# A nanobody against a cupin barrel

The site on this Cupin 2 conserved barrel domain protein mixes histidines, prolines and exposed backbone with charges of both signs. The chemical problem is to cover its rings and nonpolar edges while compensating any polar group that loses its water.

Target sequence: MTDTDQLATRTERRRLDDLEETPHAHVFDGEPRTVRLELAAGEGVPAHRHPERTIVCHVLKGTLEIRLGDEEYVLEAGELLKFDGRQEIAPEARTDATALLVLAPRADD

Starting nanobody: QVQLVESGGALVQPGGSLRLSCAASGFTISKAILRWYRQAPGKEREWVAGMFAIIDEKSYEDSVKGRFTISRDDARNTVYLQMNSLKPEDTAVYYCNVAGKGDYWGQGTQVTVSS

Predicted structure:
Amino acid sequence: MTDTDQLATRTERRRLDDLEETPHAHVFDGEPRTVRLELAAGEGVPAHRHPERTIVCHVLKGTLEIRLGDEEYVLEAGELLKFDGRQEIAPEARTDATALLVLAPRADD
Amino acid sequence: QVQLVESGGALVQPGGSLRLSCAASGFTISKAILRWYRQAPGKEREWVAGMFAIIDEKSYEDSVKGRFTISRDDARNTVYLQMNSLKPEDTAVYYCNVAGKGDYWGQGTQVTVSS
């Protein structure tokens, strides 16, 4: 064990099923920003952007439709999508759906 | 029922500043998507600034970056837009928008930048 291990931030553990907030629930404090998305069939989130983020969406349950600008992606449980937050993002659940979102800072510079 | 009431719009000279407020009731803003839009006469409504409150992430349209600041006061359930270095092209009706499972709009507040 090195001195850098003693400077590490506190390890966090969460159970997604214990989170109650919808459509978005906060999972961990600080970076990387991690959010649970939970939508009932037919629900969606209005179009929005995350211009400083690269986003990984991992669908855990159900079927989630994600509109990115003019393109549309249908994701089943087990699928991941990585995308640029500068475009308009509009998710909509085709079934009751749960996804994990990791919103990482863009590191392109 | 959800209500959003904008205030703070005024006539100001170029280079001036204004602070817009959007008081929300029936909806808790601390976990919502918060946005400001504007609409000049004869133009489409355009996005100006946003905040994904749950991670405290702010974003701005390029033409207002460095001049406008979105913020919130969770205790007063109010969203703000601080507008500095105002230009005539910032003249518009400014609308507050909040979103979660629903999408809600205020009635707007007029900002006029003129010498």

All structures and binding outcomes here come from computation, not measurement. Numbering is sequential along each chain and follows no antibody scheme.

At the start, CDR1 reaches target E21, A47 and H48. CDR2 meets target H24 to H26, R33, H50, P51 and R53, while CDR3 lies against target T22, P23, E43 and P46. Each round modifies the parent, meaning the best design so far, and only an improvement is carried forward.

## Round 1: K101Y

Following K101Y, the complex is predicted to be less stable. In CDR3, K101 hydrogen-bonds to target T22 and rests against P23 and E43. The variant has no reliable pose, but a rigid ring may fit this version of the loop less readily than a flexible lysine.

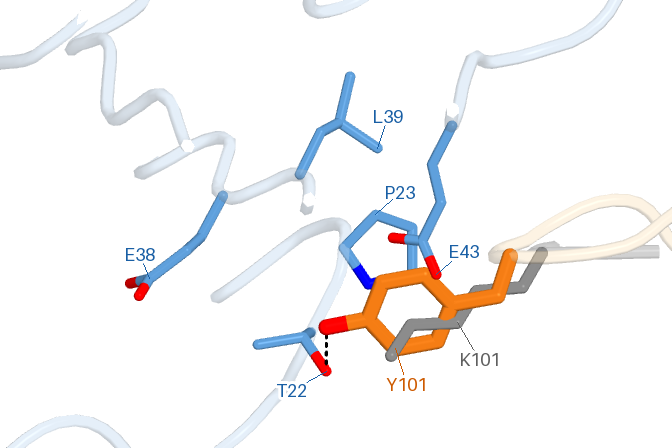
K101Y near target T22, P23 and E43, with the old side chain gray, the new one orange and target residues blue. These views use one predicted model apiece and draw its polar contacts as dashes; the text follows the consensus of the predictions, so the two can differ.

## Round 2: K31M, I55Y, G100L

The binder with K31M, I55Y and G100L is predicted to underperform the parent. Methionine cannot keep the salt bridge from K31 to target E21, tyrosine adds bulk against target R33, and leucine fills out a glycine that grazes target P23, G44 and P46. The pose is uncertain, and the effects cannot be separated.

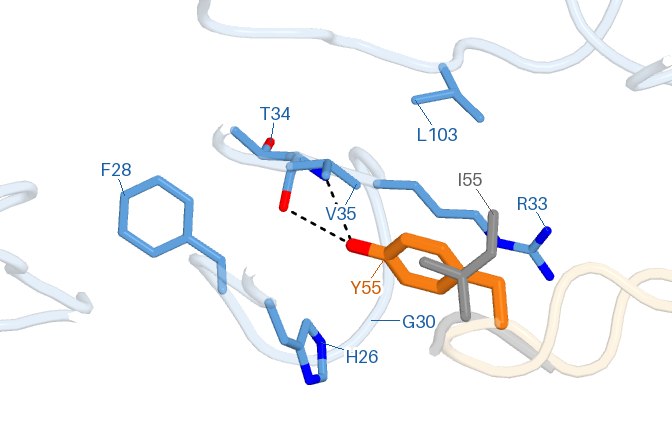
I55Y near target H26, R33 and V35.

## Round 3: R35S, F52K, K101M

Following R35S, F52K and K101M, predicted binding is greatly reduced, with no settled pose. The binder gives up the side chains that hydrogen-bond to target T22 and the A47 backbone. It also trades the ring lying on target H24 and H50 for a charge that may be costly to bury.

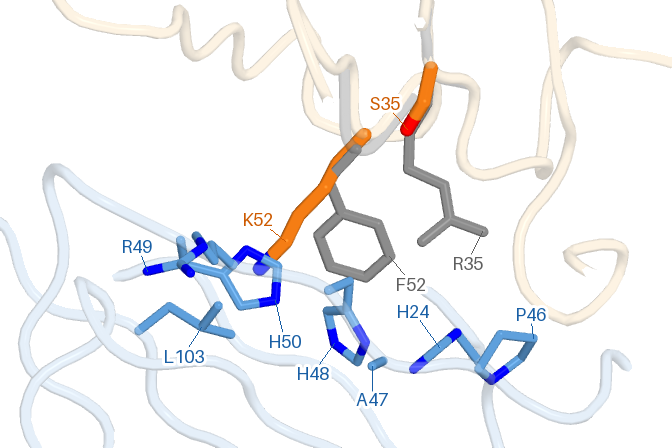
F52K and R35S laid onto the parent's pose, near target H24, A47 and H50.

## Round 4: S59L

Following S59L, the modelled complex is far less stable. S59, in CDR2, sits against target P51. Leucine often pairs well with proline, but here no dependable pose emerges, suggesting too little room for it.

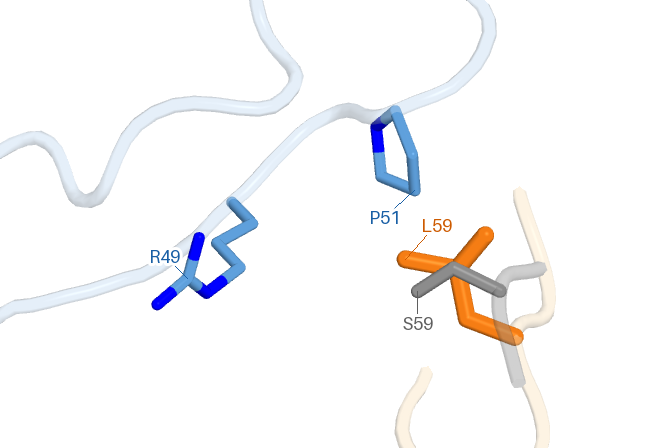
S59L near target R49 and P51.

## Round 5: I54V

The binder with I54V roughly matches the parent in predicted binding. The smaller CDR2 residue keeps target H24, A25 and H26 and, along with binder F52, gains target V35. Losing the K31 salt bridge to target E21 and the E57 hydrogen bond to target H50 may offset this. The parent keeps isoleucine.

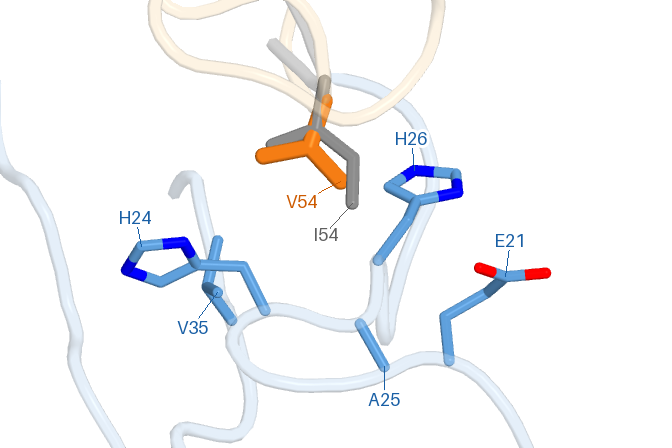
I54V near target H24, A25, H26 and V35.

## Round 6: E57Q

Following E57Q, predicted binding falls sharply. E57, in CDR2, hydrogen-bonds to target H50 and forms a salt bridge with target R53. Glutamine is similar in size but neutral, and the variant cannot be placed reliably, so the charge appears important.

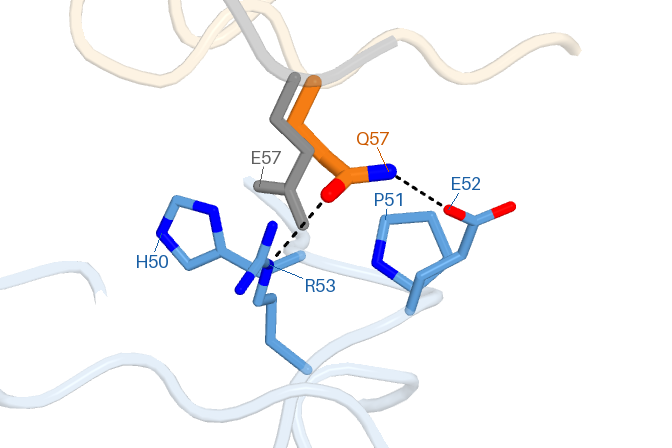
E57Q near target H50 and R53.

## Round 7: I54M, G100H, D103R

Following I54M, G100H and D103R, the complex is predicted to be much less stable. All lengthen side chains, at position 54 against target H24 to H26 and at 100 and 103 near target P46. Crowding or the charge reversal could be responsible, but there is no trustworthy pose to inspect.

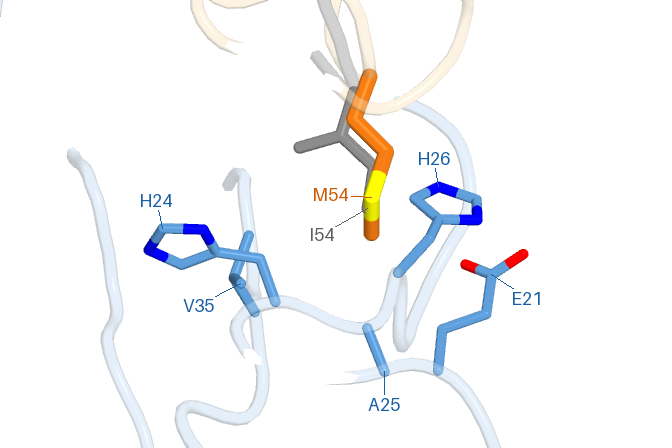
I54M laid onto the parent's pose, near target H24, A25 and H26.

## Round 8: I33N, F52P, G100S

The binder with I33N, F52P and G100S is expected to fall far short of the parent. Asparagine brings polarity where I33 covers target H48, proline removes the aromatic face against target H24 and H50, and serine restricts CDR3. With the pose unresolved, lost packing and altered loop shape are both plausible causes.

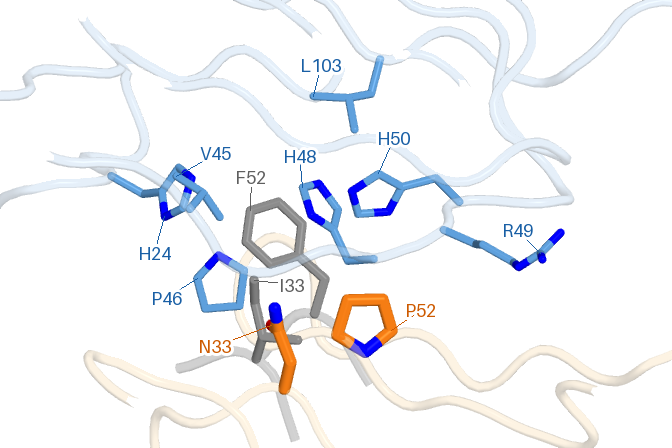
F52P and I33N near target H24, H48 and H50.

## Round 9: I33V

Following I33V, computed binding is greatly reduced, and no clear pose remains. Valine is just one carbon smaller than the CDR1 isoleucine resting on target H48. The parent's particular orientation may depend on that reach.

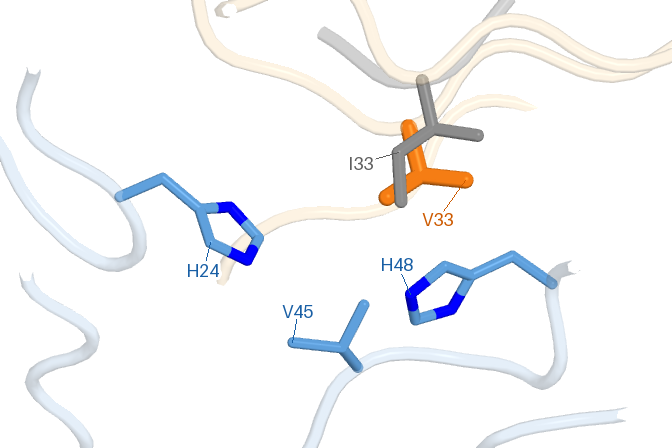
I33V near target H24, V45 and H48.

## Round 10: I33V, E57R, A99G

Following I33V, E57R and A99G, the modelled complex is far less stable and its geometry uncertain. Arginine puts a like charge beside target R53, and glycine removes the methyl touching target P46. Either may hurt, although I33V is already very costly alone.

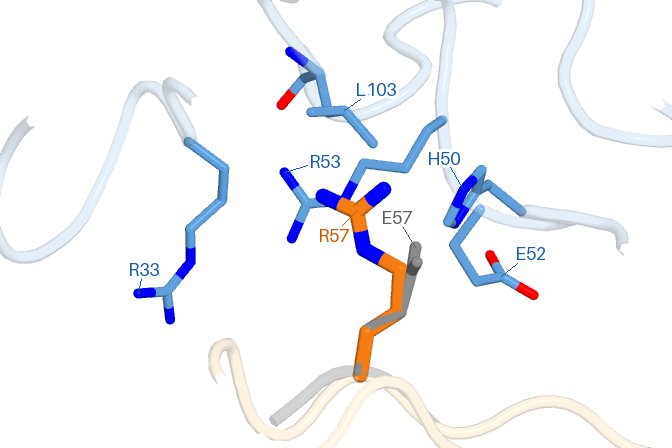
E57R laid onto the parent's pose, near target H50 and R53.

## Round 11: D103N

The binder with D103N is predicted to be about level with the parent. Asparagine lies on target P46 as aspartate does, and binder I54 picks up target V35. This CDR3 charge seems dispensable, as suits a contact with proline, but the replacement is not kept.

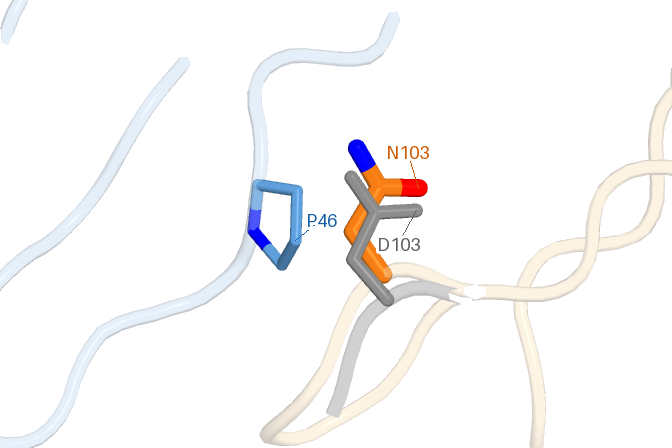
D103N beside target P46.

## Round 12: R35S, I55H, G100S

Following R35S, I55H and G100S, predicted binding is essentially unaltered. H55 still meets target R33, and S100 only skims the surface. Hydrogen bonds from R35 to the target A47 backbone and from E57 to target H50 disappear, and I54 leaves target H24 and A25. New packing may compensate: framework W47 meets target R49 and P51, and I33 meets target H24. The starting design remains the parent.

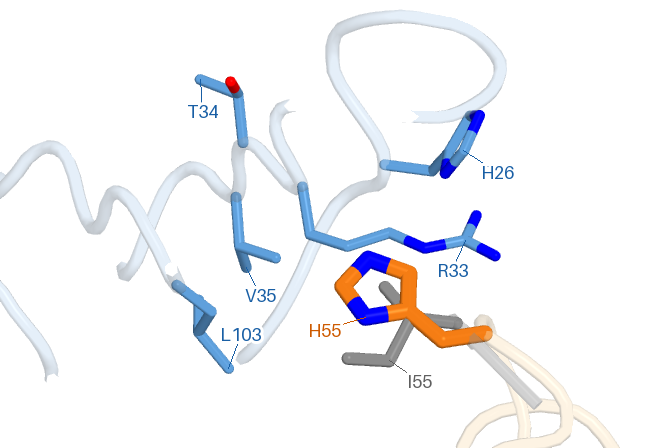
I55H near target H26, R33 and V35.

## Round 13: I33A, K101Y, G102R

Following I33A, K101Y and G102R, the complex is predicted to be more stable, and this design becomes the parent. Where G102 has no lasting contact, R102 hydrogen-bonds to the target G42 backbone, lies along G44, V45 and P46, and forms a salt bridge with target E92. Arginine suits this patch, with a long stem to cover the loop and a charged tip for its oxygen atoms.

The pose shifts. A33 leaves target H48, and Y101 only brushes target G44. Binder R35 exchanges its bond to target A47 for packing on H48, while framework Y37 meets target P46 and bonds to its backbone. Binder S59 and A99 release target P51 and P46, respectively. The new orientation may explain why changes at 33 and 101 are now tolerated, though no replacement can be credited alone.

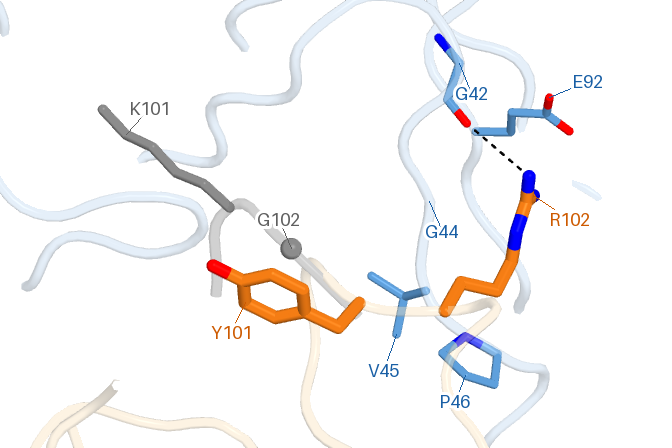
G102R and K101Y near target G42, P46 and E92, with the old binder laid onto the new pose.

## Round 14: I54V, G100L, R102G

The binder with I54V, G100L and R102G is predicted to underperform the parent badly, with no convincing pose. Glycine removes the side chain spanning target G42 and E92, leucine adds bulk near target P23, and valine trims the contact around target H24. Losing arginine is a plausible cause, but its effect is not isolated.

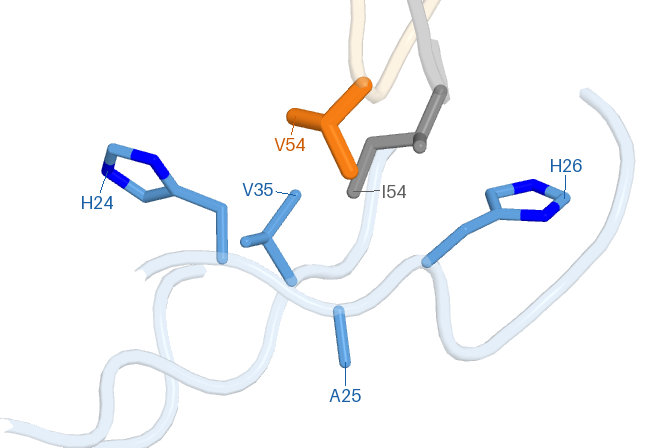
I54V beside target H24, H26 and V35.

## Round 15: I54V

Following I54V alone, predicted binding is enhanced, and valine is carried forward. It retains target H24, H26 and V35 but releases A25, while binder E57 loses its hydrogen bond to target H50. These contacts do not explain the gain. The same replacement is neutral in round 5, so its value appears to depend on the surrounding design.

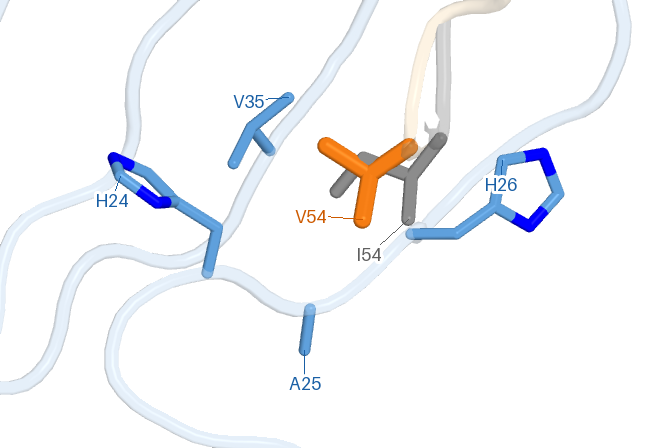
I54V with target H24, A25, H26 and V35.

## Round 16: A33I, F52M, D103E

Following A33I, F52M and D103E, the modelled complex is less stable. I33 regains target H48 and E103 reaches target P46, while M52 keeps target H24 and H50 but loses V35. The pose shifts: R35 returns from target H48 to the A47 backbone, I55 gains target V35 and a backbone hydrogen bond to target R33, and Y37 leaves target P46. The new contacts apparently do not repay those lost.

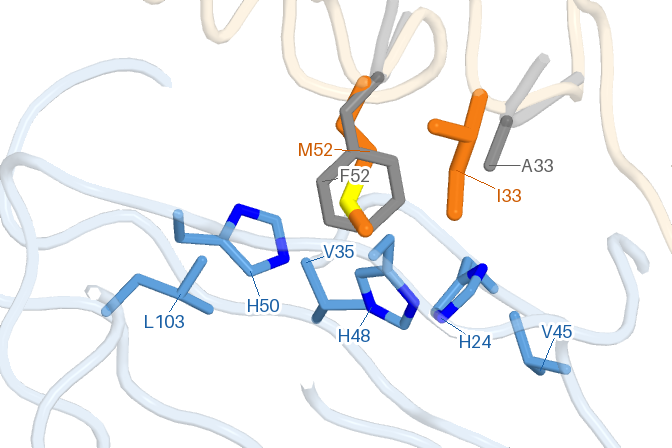
F52M and A33I near target H24, V35, H48 and H50.

## Round 17: K58I

The binder with K58I is predicted to outbind the parent and takes its place. Neither side chain at this CDR2 position steadily touches the target, so the effect is probably indirect, perhaps through isoleucine's preference for an extended backbone. Nearby, I55 gains target L103 and E57 recovers its packing and hydrogen bond with target H50. V54 loses target H24, and A99 loses target V45.

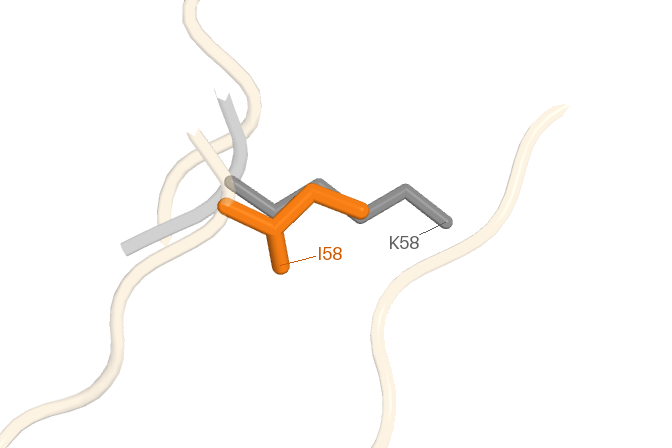
K58I, with no target residue close enough to be drawn.

## Round 18: I55V

Following I55V, predicted binding is reduced. Valine stays on target R33, adds a hydrogen bond to it from its own backbone, and exchanges target L103 for V35. Binder R35 also gains a hydrogen bond to target H48, and F52 reaches target L103. Isoleucine's own reach to L103 may matter, but the contacts give no clear explanation.

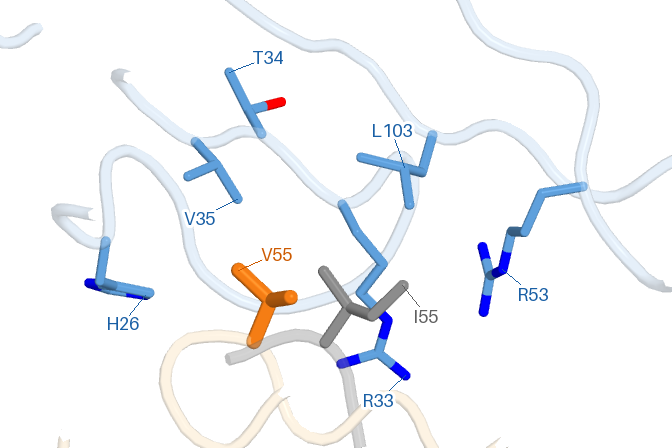
I55V near target R33, V35 and L103.

## Round 19: E57D

Following E57D, the complex is predicted to be far less stable, with no well-defined pose. E57 lies against target H50 and hydrogen-bonds to it. Aspartate keeps the charge on a shorter chain, which, together with round 6, suggests that both charge and reach matter.

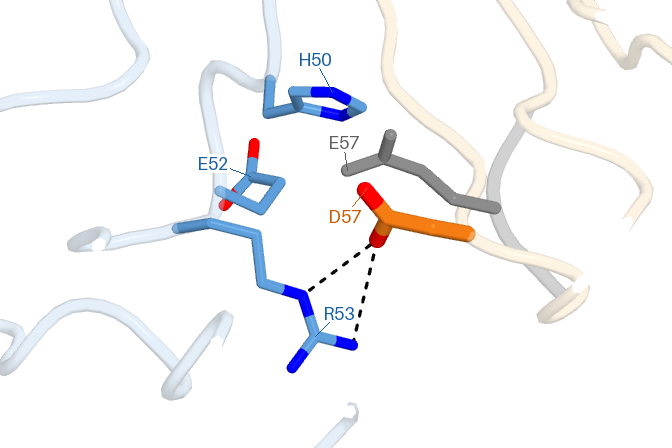
E57D near target H50 and R53.

## The resulting design

The best design comes from round 17 and carries I33A, I54V, K58I, K101Y and G102R. It is predicted to bind far better than the start, through a confidently modelled interface.

Final sequence: QVQLVESGGALVQPGGSLRLSCAASGFTISKAALRWYRQAPGKEREWVAGMFAVIDEISYEDSVKGRFTISRDDARNTVYLQMNSLKPEDTAVYYCNVAGYRDYWGQGTQVTVSS

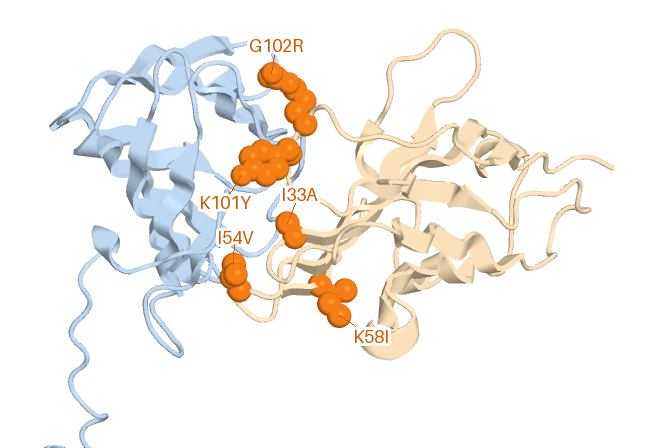
The whole final complex, with the target pale blue, the binder pale orange and side chains that differ from the start as orange spheres.

## What this target wants from a binder

In CDR3, the predictions favor arginine at 102, bonding to the backbone of target G42 and G44 and pairing with target E92. That preference holds in combination with a small A33 and with Y101, which in the final model hydrogen-bonds to target T22 and covers P23, L39 and E43. Binder Y37, N97 and W105 surround target P46, while binder R35 and W47 cover target H48.

In CDR2, they favor an aromatic ring at 52 against target H24, V35 and H50, although it is never varied alone. Valine suits 54 beside target H26 and V35, and isoleucine suits both 55, against target R33 and L103, and the noncontacting position 58. Binder D56 pairs with target R33. The clearest preference is for glutamate at 57, reaching target H50.

The predictions argue against neutralizing or shortening E57, placing a bulky residue at 59, or trimming I55. Large side chains at 100 appear only in losing combinations, so the safer choice there is a small one.